The starting design was a nanobody modelled against PTS sugar transporter subunit IIA from Planctomycetota. Its CDR1 and CDR2 rested on a helical face of the target, while CDR3 reached from that face to neighbouring loops and a strand.

Target: MILTQILHPNCVKVPVENSEKEAVITELIDLLDSNGLFSDRDVALDAVLTRERTRSTGIGAGIAIPHGKCNAVKELIMAIGIAREPIEFDSVDGKPVKILIFLVSPANQTGPHIQALAAISKLMLNEEFKQKLEQAVSADEVYKLLNEIDN

Starting design: EVQVVESGGGLVQPGGSLRLSCAASGFPSSAYVLWMGWYRQAPGNQHERVAIITDDGRARYPDSVKGRFTISRDNAKNTGYLQMNSLKSEDTAVYYCATLLVSPEEPLAFYWGQGTQVTVSS

Predicted structure:
């Protein structure tokens, strides 16, 4: 999986501005939308919020992977947000979230959607990489870190 | 309905051993367990992850338990195990099995059991 193929360079936010769970989700959806990646921003937002309300995507150790499938996007896309103020996310380990990795895919691309979620989940087990993401001070730094993993 | 059930907790003396089991059931045949992990929580503390094992068998441990705890899994039975050796009073906690499932219906789903008490006391 080549993450820099699904991450638009302008779809990284360091730091995120909001500290409340659904506000941060909305913030990152709006980042993707401002880059022209959705045909219908409200459809994409609803898909991600509906999924998150079913079961938190806070998988522990400060990481959440908000995601959704909808017909408002042409291909699998990703966004990354880094929080300076940790965000309460109802994560499985009770810890607040510092890294958000957003994934939105077309409704008919379940295979690529699952593959990306699995790859991201395994990558975030790398403690050195995770610490570098948490300590990143700019969007450019985050993108460079992802590009290094891809090469 | 997905269920995660821990067993094997109990009272043990310092230096002793326990083996915890985690049984995961009730998920569709198209789902698979991407990882299994063991977490513990003592009163007044946050959860600490003490072991994690991915579907390819790779295990990770924090320094606090490395060399004393061993995680394993049986993918065919969707069962995980935590062998705990050389137990210390600091290991006293409720131990929770957690599983991360990947499926077409819910591409990323995390399930947490009810926990099993481990008490290390003389």

The contacts were largely hydrophobic, with salt bridges from binder Arg49, Asp55 and Glu106 to target Glu127, Lys122 and Arg55, respectively. Every structure and effect reported here was computed, not measured.

The first mutant, F110Q, replaced a CDR3 phenylalanine that lay against target Val92. Computationally, it bound comparably to the starting design and was not kept. The glutamine still met Val92, and it also touched target Ile59 and hydrogen-bonded to its backbone. An aromatic ring seemed dispensable here.

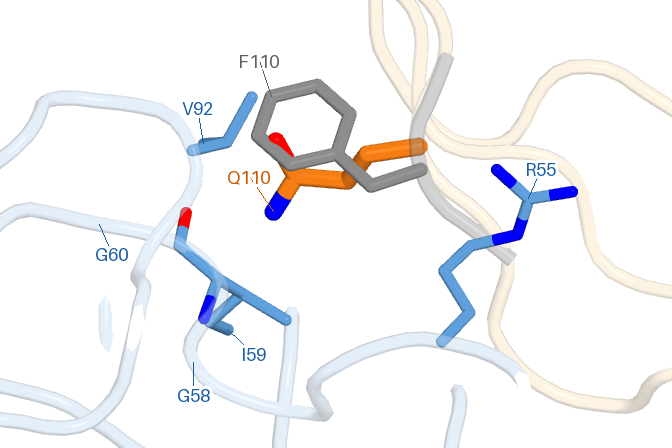
F110Q, with the old side chain in gray, the new one in orange, and target residues including Ile59 and Val92 in blue. Dashes in these pictures mark polar contacts in a single prediction; the discussion ignores those that don't recur across predictions.

D55H changed the CDR2 aspartate that paired with target Lys122. Its predicted affinity came out far behind that of the start. No reliable pose emerged, but a mostly neutral histidine presumably could not sustain the salt bridge.

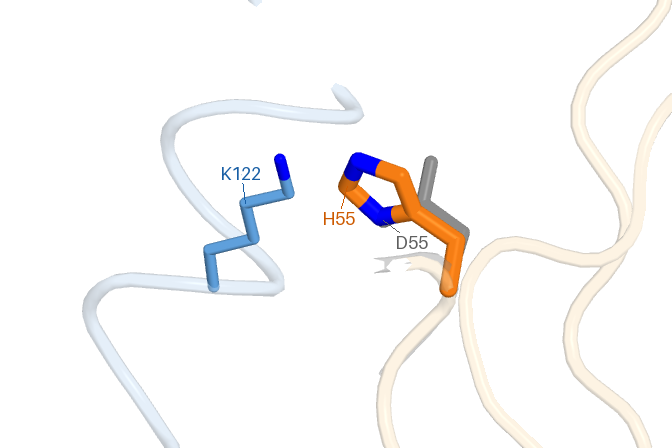
D55H beside target Lys122.

F110K put lysine in place of the CDR3 ring resting on target Val92. The computed effect on binding was unfavorable, and the binder could not be placed with confidence. Since neutral glutamine was tolerated, the trouble may have been a positive charge near target Val92 and Arg55.

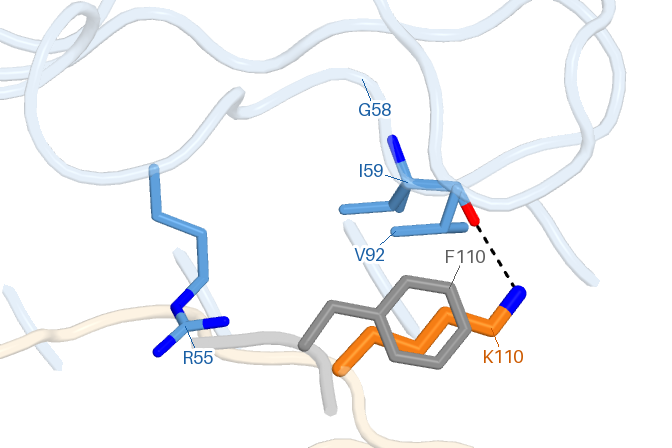
F110K with target Arg55, Ile59 and Val92.

E106R reversed the charge of the CDR3 glutamate bridged to target Arg55. After this replacement, the binder was predicted to bind more loosely. The new arginine sat close to target Arg55, and their repulsion probably outweighed a backbone hydrogen bond gained between binder Phe110 and that residue.

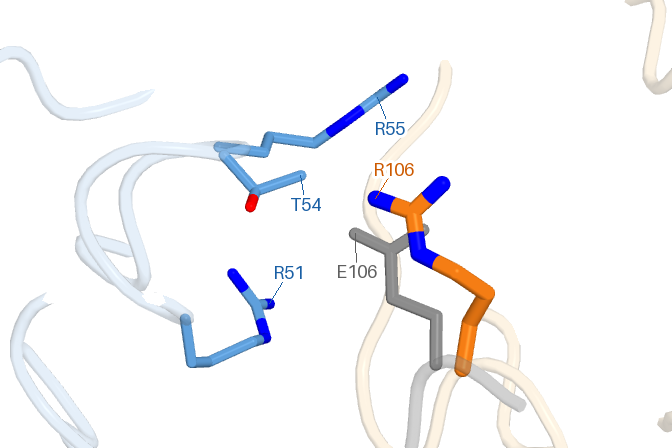
E106R with target Arg51, Thr54 and Arg55.

D55R placed arginine at the CDR2 position paired with target Lys122. In the calculation, this binder compared unfavorably with the start, and its pose was uncertain. Loss of the acid was again the likely cause, although charge alone did not explain why histidine had fared worse.

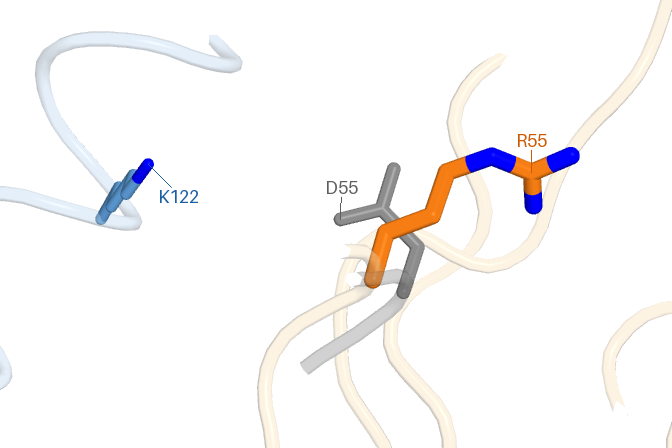
D55R beside target Lys122.

W35I exchanged the CDR1 tryptophan on target Leu125 for a smaller, branched side chain. Its predicted affinity came out ahead, making it the best design so far and the base for subsequent mutants. Binder Ile35 kept the Leu125 contact and also reached target Ser121, suggesting that it fitted the helix more closely than the broad indole had.

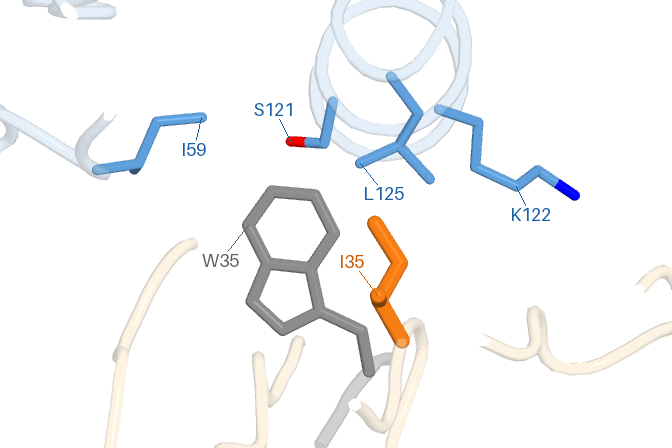
W35I with target Ser121, Lys122 and Leu125.

L34W enlarged the adjacent CDR1 leucine, which nestled against target Ala118 and Lys122. The modelled effect on binding was strongly unfavorable. There was no dependable pose to inspect, but tryptophan was plausibly too bulky for a site so close to the helix.

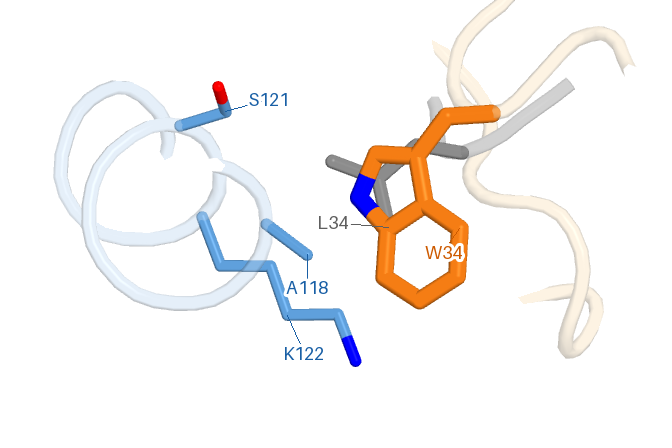
L34W with target Ala118, Ser121 and Lys122.

P107V replaced the CDR3 proline touching target His113 and Leu117. The resulting binder was expected to hold more loosely than the best design so far. Valine kept both contacts and added target His67, so the contacts did not explain the decline. Its branched side chain may have suited the loop's shape poorly.

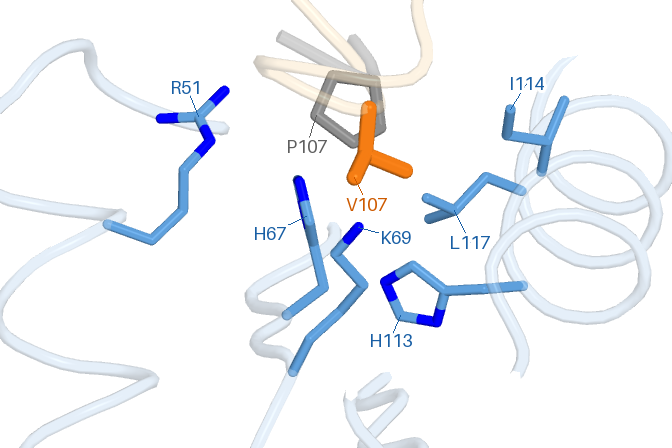
P107V with target His67, His113 and Leu117.

R60Q+F110P changed CDR2 Arg60, by then hydrogen-bonded to the backbone of target Leu125, and CDR3 Phe110, which lay on target Val92. Computationally, this binder compared favorably with the best design so far, and both replacements were carried forward alongside W35I. Gln60 only grazed Leu125, while Pro110 stayed on Val92. Elsewhere, binder Leu100 met target Ile59, binder Trp112 met target Asp93, and binder Glu106 gained a salt bridge to target Arg51. Proline may have settled CDR3 into a better shape, but neither replacement was tested alone.

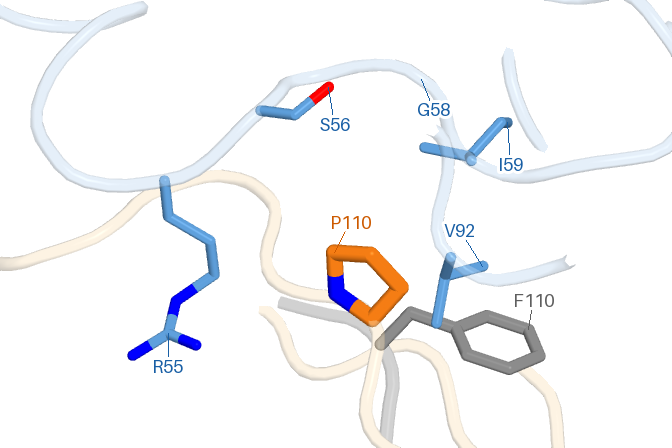
F110P with target Arg55, Ile59 and Val92.

L108M altered the CDR3 leucine lodged among target Ile59, Ile65 and Leu117, its backbone hydrogen-bonded to target Arg51. The predicted affinity fell far behind that of the best design so far. Methionine retained all these contacts and added target His67, leaving no obvious cause. The hydrophobic pocket may prefer leucine's branched shape to a longer, more flexible chain.

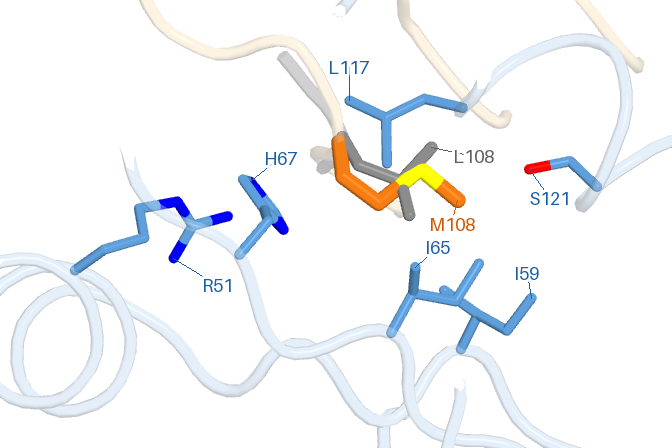
L108M among target Ile59, Ile65, His67 and Leu117.

T54V+D56W changed CDR2 Thr54, which leaned on target Lys122, and Asp56, which scarcely reached it. The computed effect on binding was strongly unfavorable, with no trustworthy pose. Trading a hydroxyl and an acid for hydrophobic groups probably made poor surroundings for the lysine, though the two contributions could not be separated.

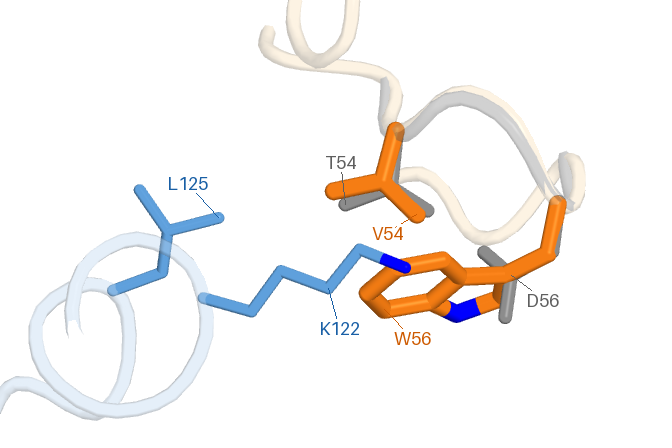
T54V+D56W laid onto the earlier design's pose, with target Lys122 and Leu125.

I35M+E106Y replaced the CDR1 isoleucine on target Ser121 and Leu125 and the CDR3 glutamate bridged to target Arg51 and Arg55. Afterwards, binding was predicted to be looser than for the best design so far. Met35 kept its neighbours and added target Lys122, but Tyr106 lost both salt bridges and only brushed target Thr54. Binder Pro104 left target Ile114, and binder Tyr111 lost its hydrogen bond to target Arg55, while binder Gln60 gained one to the backbone of target Leu125. The CDR3 losses offered a plausible cause, although neither replacement was isolated.

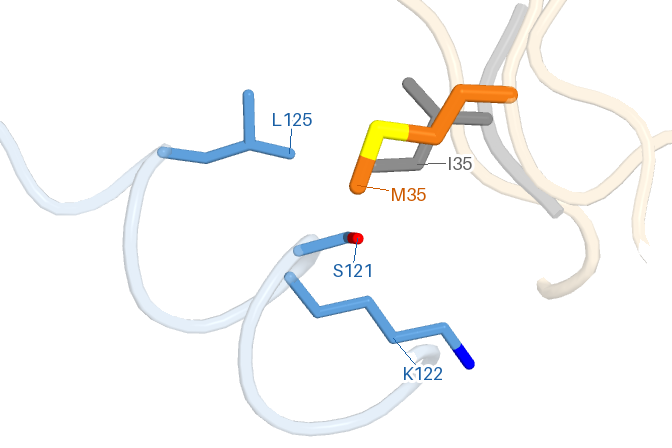
I35M with target Ser121, Lys122 and Leu125.

P107G removed the CDR3 proline ring, which at this stage rested on target His113. Computationally, this binder bound far more favorably than the best design so far and took its place. Gly107 itself barely met target His67 and Leu117. However, the backbone of binder Pro104 now hydrogen-bonded to target Lys69, and that of binder Glu106 to target Arg51 and His67, while Glu106 gave up both salt bridges. Glycine probably let the loop adopt a shape that proline and valine resisted, bringing its main chain against the target's strand.

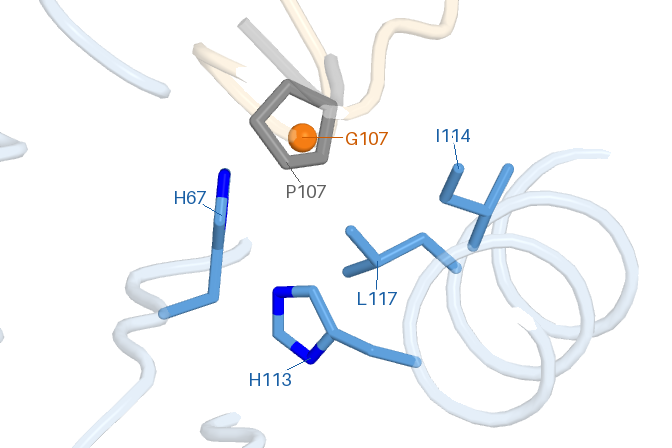
P107G with target His67, His113 and Leu117.

P110L replaced the CDR3 proline that sat on target Ile59 and Val92 and made a backbone hydrogen bond to target Arg55. Relative to the best design so far, the predicted effect on binding was unfavorable. Leucine kept the hydrophobic contacts, but the hydrogen bond disappeared and binder Trp112 left target Asp93. This suggested that proline mattered mainly for shaping the backbone.

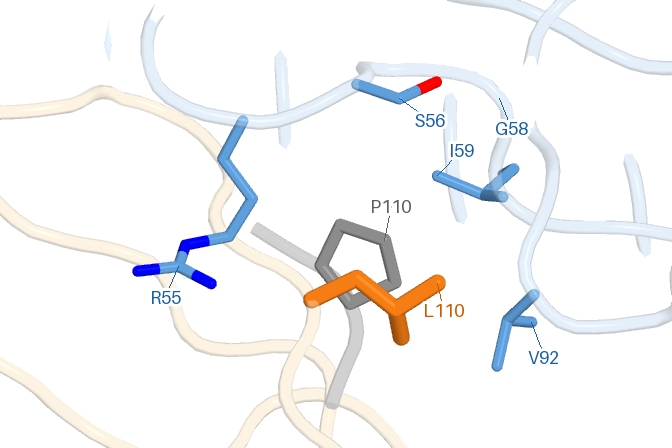
P110L with target Arg55, Ile59 and Val92.

D55E lengthened the CDR2 acid paired with target Lys122. The binder was expected to bind much as before, and the aspartate stayed. Glutamate preserved the salt bridge. Set beside histidine and arginine, it implied that negative charge mattered more here than exact length.

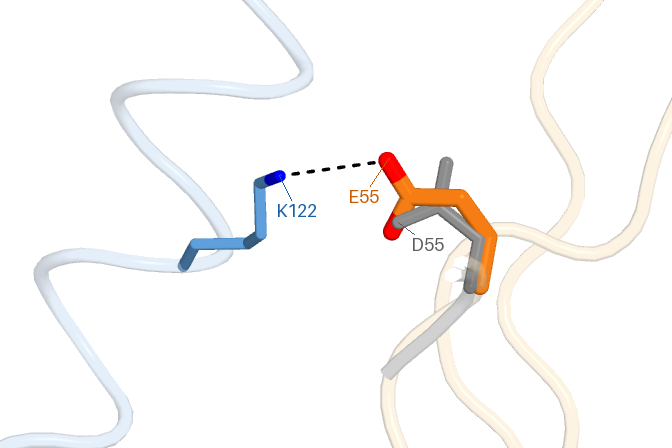
D55E beside target Lys122.

Q60V changed the CDR2 glutamine that skimmed target Leu125. In the calculation, it bound comparably to the best design so far and was not adopted. Valine made no lasting target contact. Binder Asp56 gained a salt bridge to target Lys122, while binder Pro110 lost touch with target Ile59. These shifts may have cancelled, and the position itself appeared peripheral.

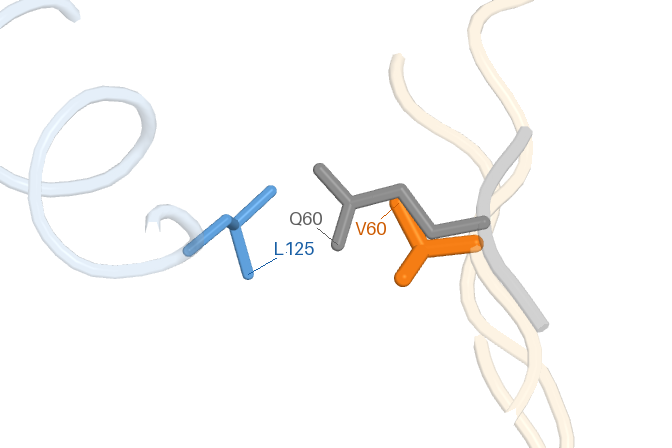
Q60V beside target Leu125.

Y32I replaced a CDR1 tyrosine in marginal contact with target Ile114 and Ala118. Its predicted affinity came out about even with the best design so far, which stayed unchanged. Ile32 had no persistent partner, though binder Glu106 came to rest against target Arg51. The tyrosine had apparently contributed little.

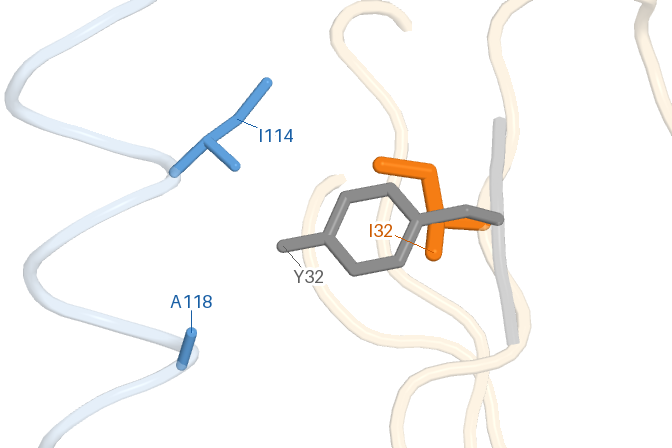
Y32I with target Ile114 and Ala118.

The best design overall was W35I+R60Q+P107G+F110P. It had a confidently modelled interface and ranked far above the start in predicted binding.

Final design: EVQVVESGGGLVQPGGSLRLSCAASGFPSSAYVLIMGWYRQAPGNQHERVAIITDDGRAQYPDSVKGRFTISRDNAKNTGYLQMNSLKSEDTAVYYCATLLVSPEEGLAPYWGQGTQVTVSS

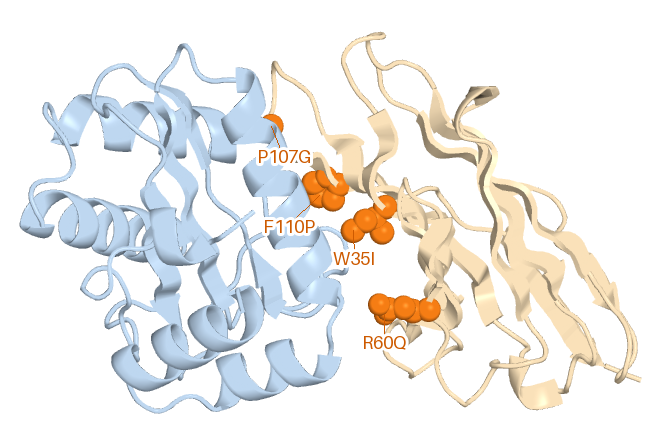
The whole final complex, with the target in pale blue, the binder in pale orange, and side chains that differ from the start as orange spheres.

On the target's helical face, the predictions favored medium-sized aliphatic side chains: binder Leu34 against target Ala118 and Lys122, and binder Ile35 against target Ser121 and Leu125. They also favored an acid at binder position 55 to meet target Lys122, with its polar neighbours left in place. In CDR3 they favored Leu108 in the pocket by target Ile65 and Leu117, with glycine at 107 and, less cleanly isolated, proline at 110, a combination that supported backbone hydrogen bonds to the target. Binder Arg49, Tyr111 and Trp112 also held contacts, with target Glu127, Arg55 and Val92 respectively, but were never varied. Binder positions 32 and 60 appeared tolerant.

The predictions argued against tryptophan at binder positions 34 and 35, histidine at 55, positive charge at 55, 106 or 110, and hydrophobic residues at 54 and 56 together. Valine at 107, methionine at 108 and leucine at 110 were also disfavored despite keeping their hydrophobic contacts, which suggested that the shape of this loop and its side chains mattered more than simply touching the target.